# Sequence changes in a nanobody against an ATP synthase F1 delta/epsilon subunit protein

The target was the ATP synthase F1 complex delta/epsilon subunit N-terminal domain-containing protein from a Bacillota bacterium.

Target sequence: MNNLFDVDIICDEKPTISFEATLINVKTSSGVRGIMANCDPVVAILIPSVIEIVKDNNRNKIRIGEGFLSFNKKATILVKDYEAI

Starting nanobody, the first working design: QVQLQESGGGLVQAGGSLRLSCAVSGIIFSKSIMYWYRQAPGKQRELVAIIIGEGLTTYADSAKGRFTISRDNTKNTVYLQMDNLKPEDTAVYYCNARRGSDEYWGQGTQVTVSS

In silico complex, binder last:
Amino acid sequence: MNNLFDVDIICDEKPTISFEATLINVKTSSGVRGIMANCDPVVAILIPSVIEIVKDNNRNKIRIGEGFLSFNKKATILVKDYEAI
Amino acid sequence: QVQLQESGGGLVQAGGSLRLSCAVSGIIFSKSIMYWYRQAPGKQRELVAIIIGEGLTTYADSAKGRFTISRDNTKNTVYLQMDNLKPEDTAVYYCNARRGSDEYWGQGTQVTVSS
């Protein structure tokens, strides 16, 4: 099994996006951060940016507004909006 | 003029399969988030699946493991492959597209699963 972890991207006006990833790259108020299943718990402020999502050598991108990341074995991303690129 | 047209619904026996299609025109399809919803008689419309970009997908619990959402940007079409269908999957299925603040709905296609 594996380096998969669950991710939820939540906002008020659109349905929650739920998926698995091996890596997500996010831009926080303190810099770029990569999240993997084995990372220690972390909480961060997210700036408006593009999230990169990696699973099975596939890369996906989604644009987000400002928000908040909470990771502890699962990533919860609370954002004002999300958009396709 | 934005148009979303669902097709592929019909009557199928339990355990069977159907593939729904939603042809999209009038918007930049590749930059739209595509959704499938369904509504059974007397129930609220519920989310079934989401696809963003090349293949970032989300499924409702009722659909996981049985349904697969996909898209073909060369045909401006989103699909819902429905396998191992159950009578409780009987509903009108709607496709929905969002881009920015704009939201568009199709007219729906009926899926009826007989026992």

All structures, and all gains, losses and null effects in binding reported here, are computed estimates, not measurements. Residues are numbered sequentially along each chain as shown.

## Y35H, I50V, I52L and R98K

Binding to the target was assessed computationally for the mutant with Y35H (CDR1), I50V and I52L (CDR2) and R98K (CDR3); it was predicted to bind far less strongly than the working design, which was retained. Tyr35 had packed on target Pro15 and hydrogen-bonded to target Tyr82. Ile52 had packed on target Ile17, Ile62, Tyr82 and Ala84, while Ile50 made only slight contact. Arg98 had packed on target Lys14 and bonded to the backbone of target Glu13. The mutant gave no reliable model of the complex, so its contacts could not be read. The smaller, more polar His35 may have replaced Tyr35 poorly, but the four effects were not separated.

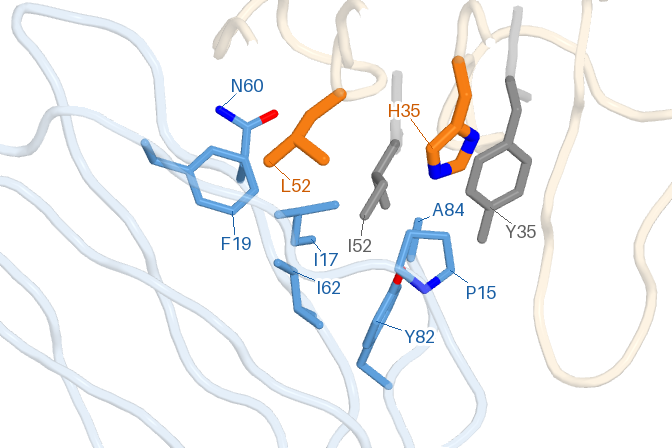
Close-up of Y35H and I52L, with the old side chains gray, the new ones orange and target residues Pro15, Ile17, Phe19, Asn60, Ile62, Tyr82 and Ala84 blue. Throughout, dashed lines are the polar contacts of just the one model drawn; the text follows the consensus of the predictions, so the two can differ.

## S32Q, I33P, L56D and R98K

Following S32Q and I33P in CDR1, L56D in CDR2 and R98K in CDR3, predicted binding to the target was greatly reduced, and the working design stood. Leu56 had packed on target Phe19, Ile53 and Asn60, and Ile33 on target Tyr82 and Glu83. Ser32 had only brushed target Ala84. No trustworthy complex was modelled. A plausible contributor was Asp56, which put a negative charge where a nonpolar side chain had met Phe19 and Ile53.

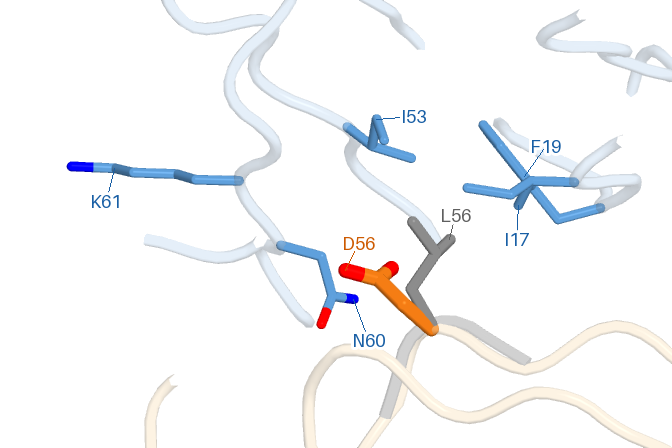
Close-up of L56D, with the mutant laid onto the earlier design's pose and target residues Ile17, Phe19, Ile53, Asn60 and Lys61 shown.

## G55N, L56F, T57W and G100R

All told, the mutant with G55N, L56F and T57W in CDR2 and G100R in CDR3 was predicted to bind the target much more weakly, and it was set aside. The two glycines had each made a backbone hydrogen bond, Gly55 to target Asn60 and Gly100 to target Glu83. Thr57 had lain lightly against target Ser18 and Phe19. All four replacements added bulk, which may have crowded the interface, but without a dependable model this remained an inference.

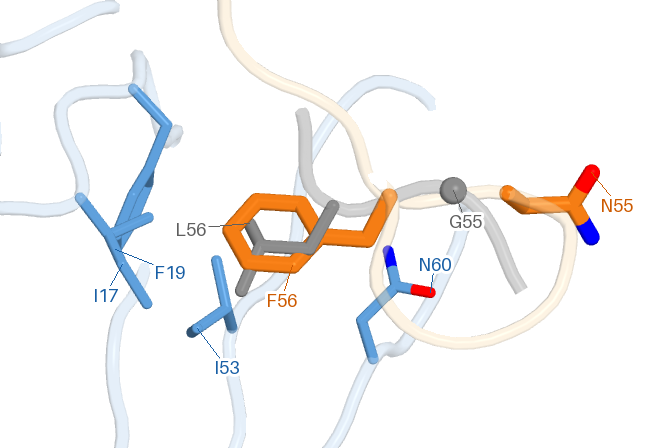
Close-up of G55N and L56F, with target residues Ile17, Phe19, Ile53 and Asn60 shown.

## Y35W, I50Y, G55Q and T57H

When Y35W (CDR1) and I50Y, G55Q and T57H (CDR2) were introduced into the working design, predicted binding to the target was severely weakened; none was kept. Here the model was readable, and the binder had shifted. Trp35 packed on target Pro15 and Ile17 but lost the hydrogen bond to target Tyr82. Tyr50 packed on target Ile17 and bonded to the backbone of target Ser18. Gln55 exchanged the backbone bond to target Asn60 for packing on target Asn58, and His57 touched target Lys55 only slightly. Elsewhere, Ile33 lost target Glu83 and Ile52 lost target Ala84. The new contacts probably did not repay those given up.

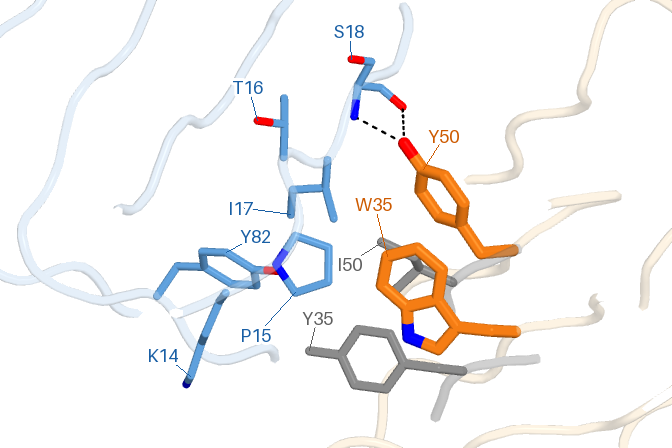
Close-up of Y35W and I50Y, with target residues Lys14, Pro15, Thr16, Ile17, Ser18 and Tyr82 shown.

## I33L, Y35D, G55L and L56Y

In the presence of I33L and Y35D (CDR1) and G55L and L56Y (CDR2), predicted binding to the target appeared greatly diminished, and the working design was unchanged. No reliable complex emerged. Asp35 replaced an aromatic side chain that had packed on target Pro15 with a small, charged one, a likely mismatch. The other three replacements could not be judged separately.

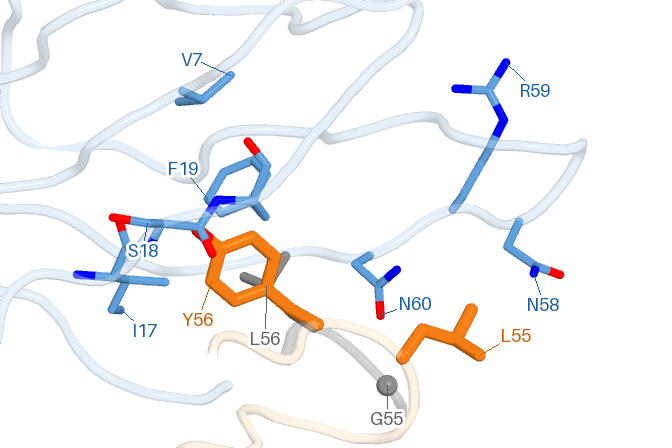
Close-up of G55L and L56Y, with the mutant laid onto the earlier design's pose and target residues Val7, Ile17, Ser18, Phe19, Asn58, Arg59 and Asn60 shown.

## I50V and G55Y

The predicted affinity of the I50V, G55Y mutant, changed only in CDR2, probably sank far below that of the working design, so neither replacement was adopted. Val50 packed on target Ile17, where Ile50 had only grazed target Pro15 and Thr16. Tyr55 packed on target Asn58 but lost the backbone bond to target Asn60, and Gly100 lost its backbone bond to target Glu83. Losing both bonds together may have contributed.

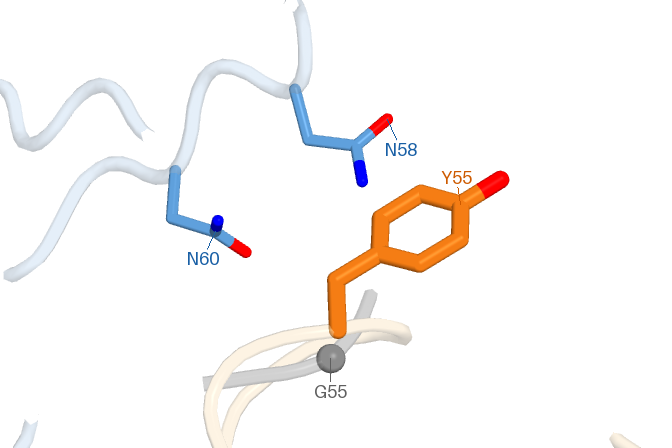
Close-up of G55Y, with target residues Asn58 and Asn60 shown.

## I33T and G55I

Binding was next assessed for the mutant with I33T in CDR1 and G55I in CDR2, which was predicted to bind far less strongly than the working design and was dropped. Ile33 had packed on target Tyr82 and Glu83; Thr33 barely reached target Ala84, perhaps because it is smaller and more polar. Ile55 packed on target Asn58 without the former backbone bond to target Asn60, while Leu56 gained target Ile62. The pair did not show which replacement did the harm.

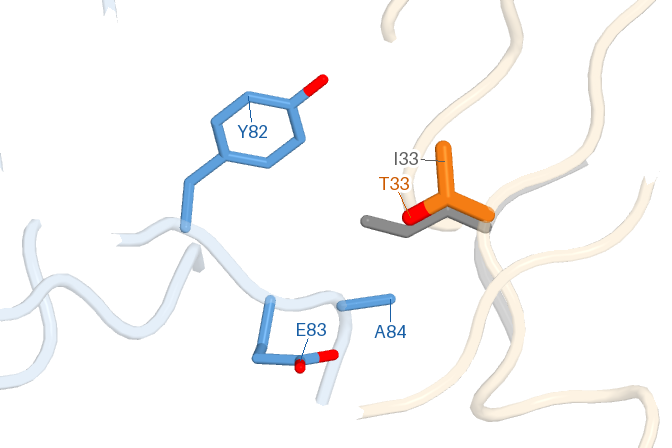
Close-up of I33T, with target residues Tyr82, Glu83 and Ala84 shown.

## G55I

Following G55I alone, predicted binding to the target was greatly reduced, so Gly55 stayed. Ile55 kept the backbone bond to target Asn60 and added packing on target Asn58 and Asn60. The recorded loss lay in CDR1, where Tyr35 no longer hydrogen-bonded to target Tyr82. That loss may have contributed, although it hardly explains so large a drop.

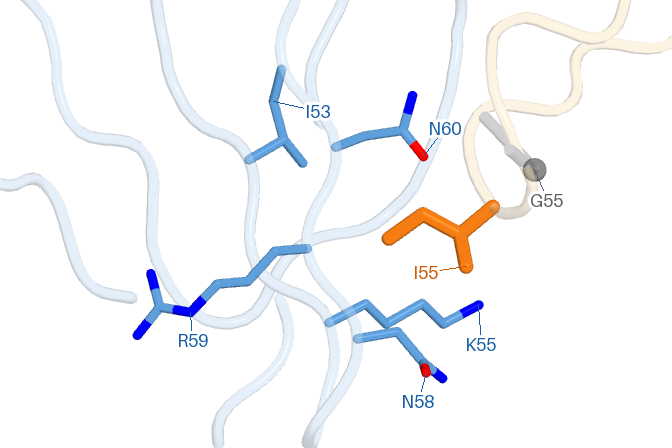
Close-up of G55I, with target residues Ile53, Lys55, Asn58, Arg59 and Asn60 shown.

## T58F and R98L

All told, the mutant with T58F in CDR2 and R98L in CDR3 was predicted to bind the target much more weakly and was not carried forward. The Thr58 side chain had bonded to the backbone of target Ser18 and packed on target Ile17 and Ser18; Arg98 had bonded to the backbone of target Glu13. Neither Phe nor Leu has a side chain able to form hydrogen bonds, a likely handicap at both places. No dependable model showed what replaced them.

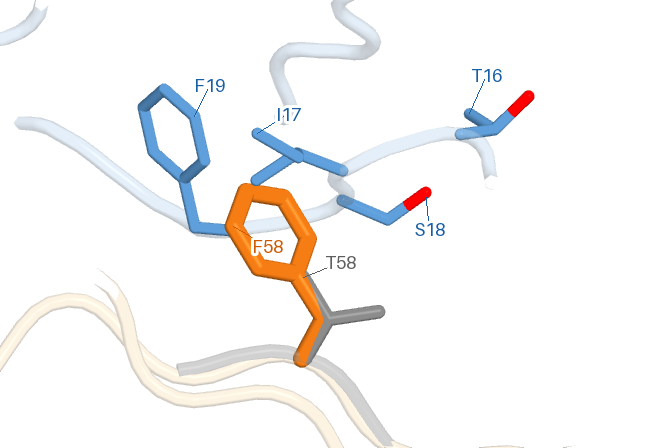
Close-up of T58F, with the mutant laid onto the earlier design's pose and target residues Thr16, Ile17, Ser18 and Phe19 shown.

## S30L, L56S, T58A and G100R

When S30L (CDR1), L56S and T58A (CDR2) and G100R (CDR3) were introduced into the working design, predicted binding to the target was severely weakened, and all four were rejected. Ser30 had made only slight contact with target Ile85. Ser56 was smaller and more polar than the Leu that had met target Phe19 and Ile53, and Ala58 lacked the hydroxyl of Thr58. Both changes probably removed useful contacts, but the complex was not reliably modelled.

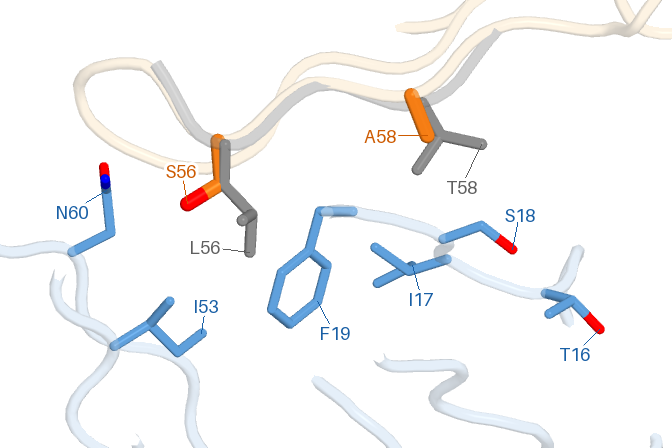
Close-up of L56S and T58A, with the mutant laid onto the earlier design's pose and target residues Thr16, Ile17, Ser18, Phe19, Ile53 and Asn60 shown.

## I52Y and L56F

In the presence of I52Y and L56F, both in CDR2, predicted binding to the target appeared greatly diminished; the working design was kept. The binder was modelled on a different part of the target. Tyr52 hydrogen-bonded to target Asn25 and to the backbone of target Gly34, and packed on target Asn25, Val32, Arg33 and Gly34. Phe56 packed on target Ser30 and Arg33. Two larger aromatic side chains may not have fitted where Ile52 and Leu56 had sat.

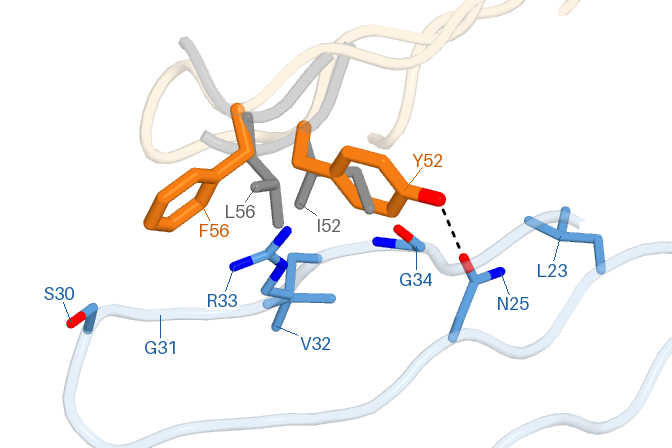
Close-up of I52Y and L56F, with the old binder laid onto the new pose and target residues Leu23, Asn25, Ser30, Gly31, Val32, Arg33 and Gly34 shown.

## G53S

The predicted affinity of the G53S mutant, changed in CDR2, probably rose above that of the working design, and Ser53 was carried forward. Gly53 had made no steady contact with the target, whereas Ser53 hydrogen-bonded to target Asn60. Ile50 also gained packing on target Ile17. The small polar side chain probably suited the polar Asn60.

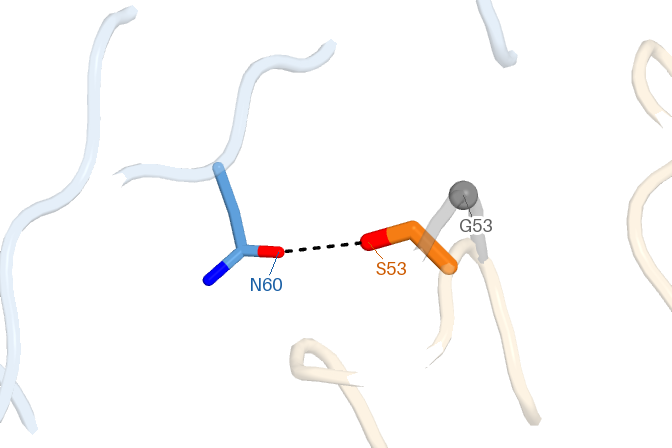
Close-up of G53S, with target residue Asn60 shown.

## G55I in the presence of Ser53

Binding was assessed again for G55I, now beside Ser53; the mutant was predicted to bind less strongly than the working design, which kept Gly55. Ile55 packed on target Ile53, Lys55, Asn58 and Asn60 and retained the backbone bond to target Asn60. However, Tyr35 again lost its hydrogen bond to target Tyr82, and Ile33 lost target Ala84. These CDR1 losses may have offset the wider contact at position 55.

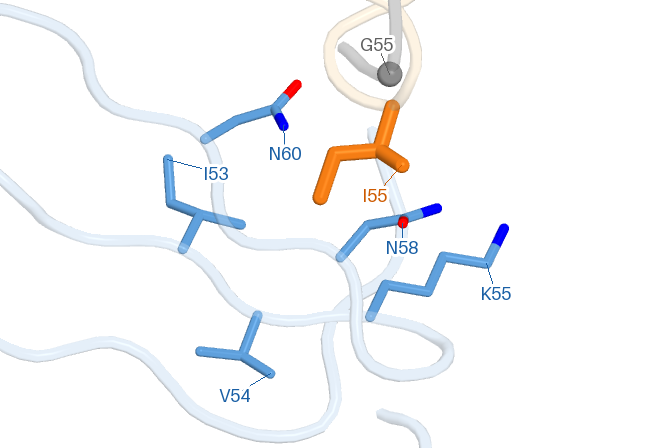
Close-up of G55I, with target residues Ile53, Val54, Lys55, Asn58 and Asn60 shown.

## I33T, G55I, L56I and R98W

Following I33T (CDR1), G55I and L56I (CDR2) and R98W (CDR3), predicted binding to the target was enhanced, and all four joined Ser53 in the working design. Thr33 touched target Tyr82 and Ala84 only lightly. Ile55 packed on target Asn58 and Asn60 without the backbone bond, and Ile56 preserved Leu56's contacts with target Phe19, Ile53 and Asn60. Trp98 still packed on target Lys14, now without arginine's like charge, which may have helped. Ile52 gained target Tyr82 and Glu83, while Thr58 lost target Ile17. The gain belonged to the set; no single replacement could be credited.

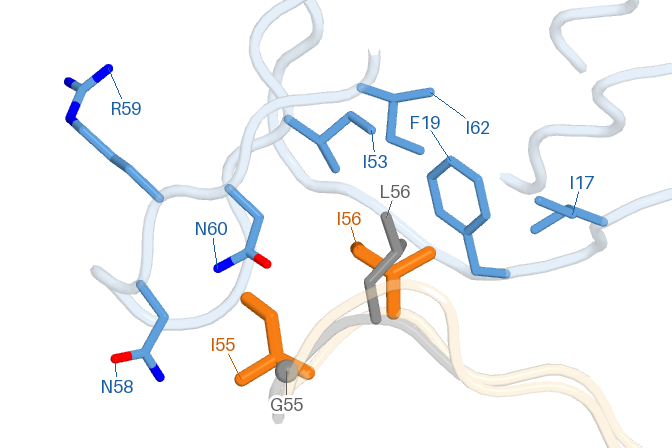
Close-up of G55I and L56I, with target residues Ile17, Phe19, Ile53, Asn58, Arg59, Asn60 and Ile62 shown.

## T58Y

All told, the T58Y mutant, changed only in CDR2, was predicted to bind the target much more weakly, and Thr58 was retained. Thr58 had packed on target Ser18 and bonded to its backbone. Tyr also carries a hydroxyl, so the much greater bulk was the likelier problem, though no reliable model was available to confirm it.

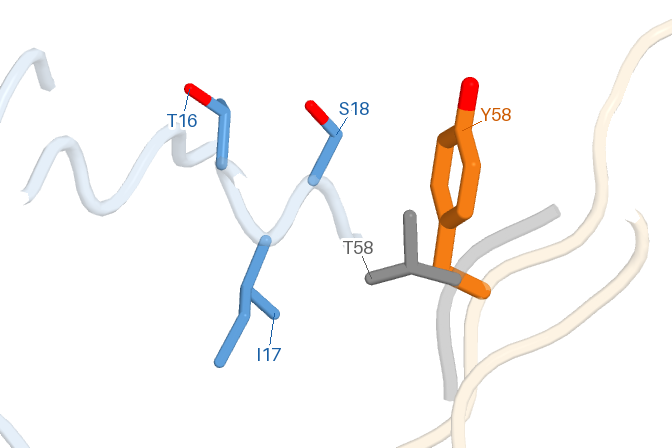
Close-up of T58Y, with target residues Thr16, Ile17 and Ser18 shown.

## S53K

When S53K was introduced into CDR2 of the working design, predicted binding to the target was weakened, and Ser53 remained. Lys53 still packed on target Asn60 but lost the hydrogen bond to it, bonding instead to the backbone of target Ile85. Ile52 lost its packing on target Tyr82. The longer, charged side chain probably exchanged good contacts for others rather than adding to them.

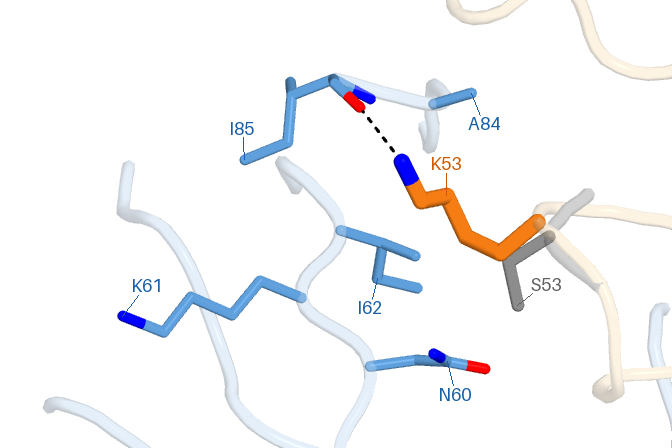
Close-up of S53K, with target residues Asn60, Lys61, Ile62, Ala84 and Ile85 shown.

## K31E and T57I

In the presence of K31E (CDR1) and T57I (CDR2), predicted binding to the target appeared enhanced, and both were carried forward. Their own contacts hardly changed: residue 31 still skimmed target Ala84 and Ile85, and residue 57 target Ser18 and Phe19. Ile55 gained packing on target Ile53, Val54 and Lys55, while Ile52 lost target Glu83. The contacts did not show how either replacement produced the gain.

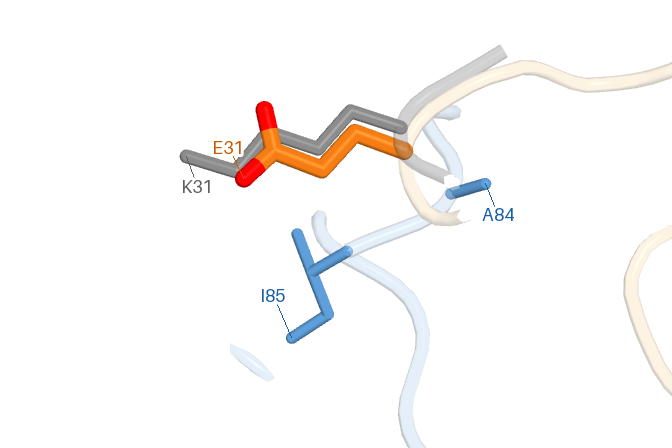
Close-up of K31E, with target residues Ala84 and Ile85 shown.

## I50H and I55T

The predicted affinity of the I50H, I55T mutant, changed twice in CDR2, probably sank far below that of the working design, and both isoleucines were kept. His50 bonded to the backbone of target Thr16 and still packed on target Ile17, but lost target Pro15. Thr55 bonded to target Asn60 and packed on target Asn58, giving up Ile55's packing on target Ile53, Val54, Lys55, Arg59 and Asn60. That lost nonpolar contact was a likely contributor.

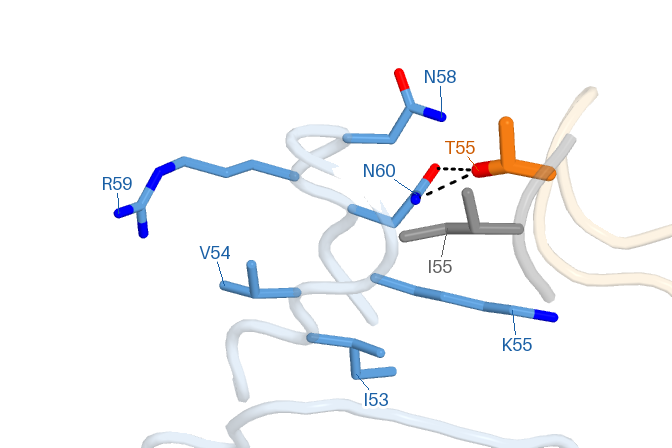
Close-up of I55T, with target residues Ile53, Val54, Lys55, Asn58, Arg59 and Asn60 shown.

## The final design

The best design overall was the one completed by K31E and T57I. It also carried I33T, G53S, G55I, L56I and R98W, and was predicted to bind far more strongly than the starting nanobody.

Final sequence: QVQLQESGGGLVQAGGSLRLSCAVSGIIFSESTMYWYRQAPGKQRELVAIIISEIIITYADSAKGRFTISRDNTKNTVYLQMDNLKPEDTAVYYCNAWRGSDEYWGQGTQVTVSS

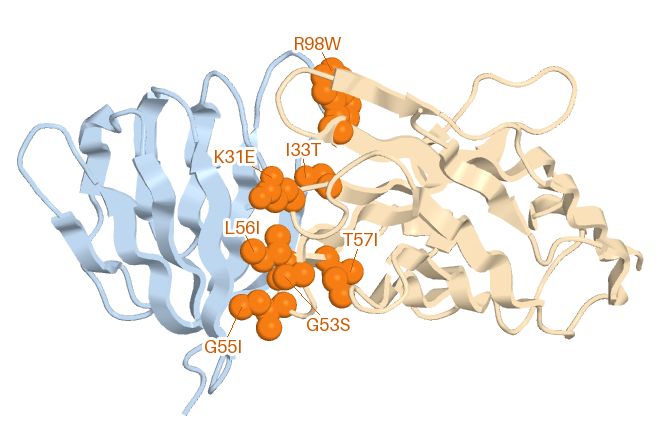
The whole final complex, with the target pale blue, the binder pale orange and the side chains that differ from the start shown as orange spheres.

## What this target wants from a binder

The predictions favored a CDR2-centered interface. At positions 55 and 56, isoleucines covered the target surface around Phe19, Ile53, Asn58 and Asn60. Ile55 depended on context: it was unfavorable alone, with or without Ser53, but accepted alongside I33T, L56I and R98W. At 56, Leu and Ile were tolerated, whereas Asp, Ser, Phe and Tyr appeared only in weakened combinations. Ile was also retained at 50 and 52, facing target Pro15 and Ile17, and Tyr82 and Ala84, respectively.

Small hydroxyl side chains suited two places. Ser53 beside target Asn60 was favored over both Gly and Lys. Thr58, bonded to the backbone of target Ser18, was favored over Tyr; Phe and Ala also failed there, though only in combinations.

Outside CDR2, the predictions favored keeping Tyr35, which packed on target Pro15 and bonded to target Tyr82, and accepted Trp98 against target Lys14. Framework Leu47 added packing on Pro15. The benefits of Glu31, Thr33 and Ile57 remained unresolved because they arrived in groups. The predictions advise against bulky aromatics at 52 or 58 and charge at 53 or 56, with less certainty wherever edits were tested together.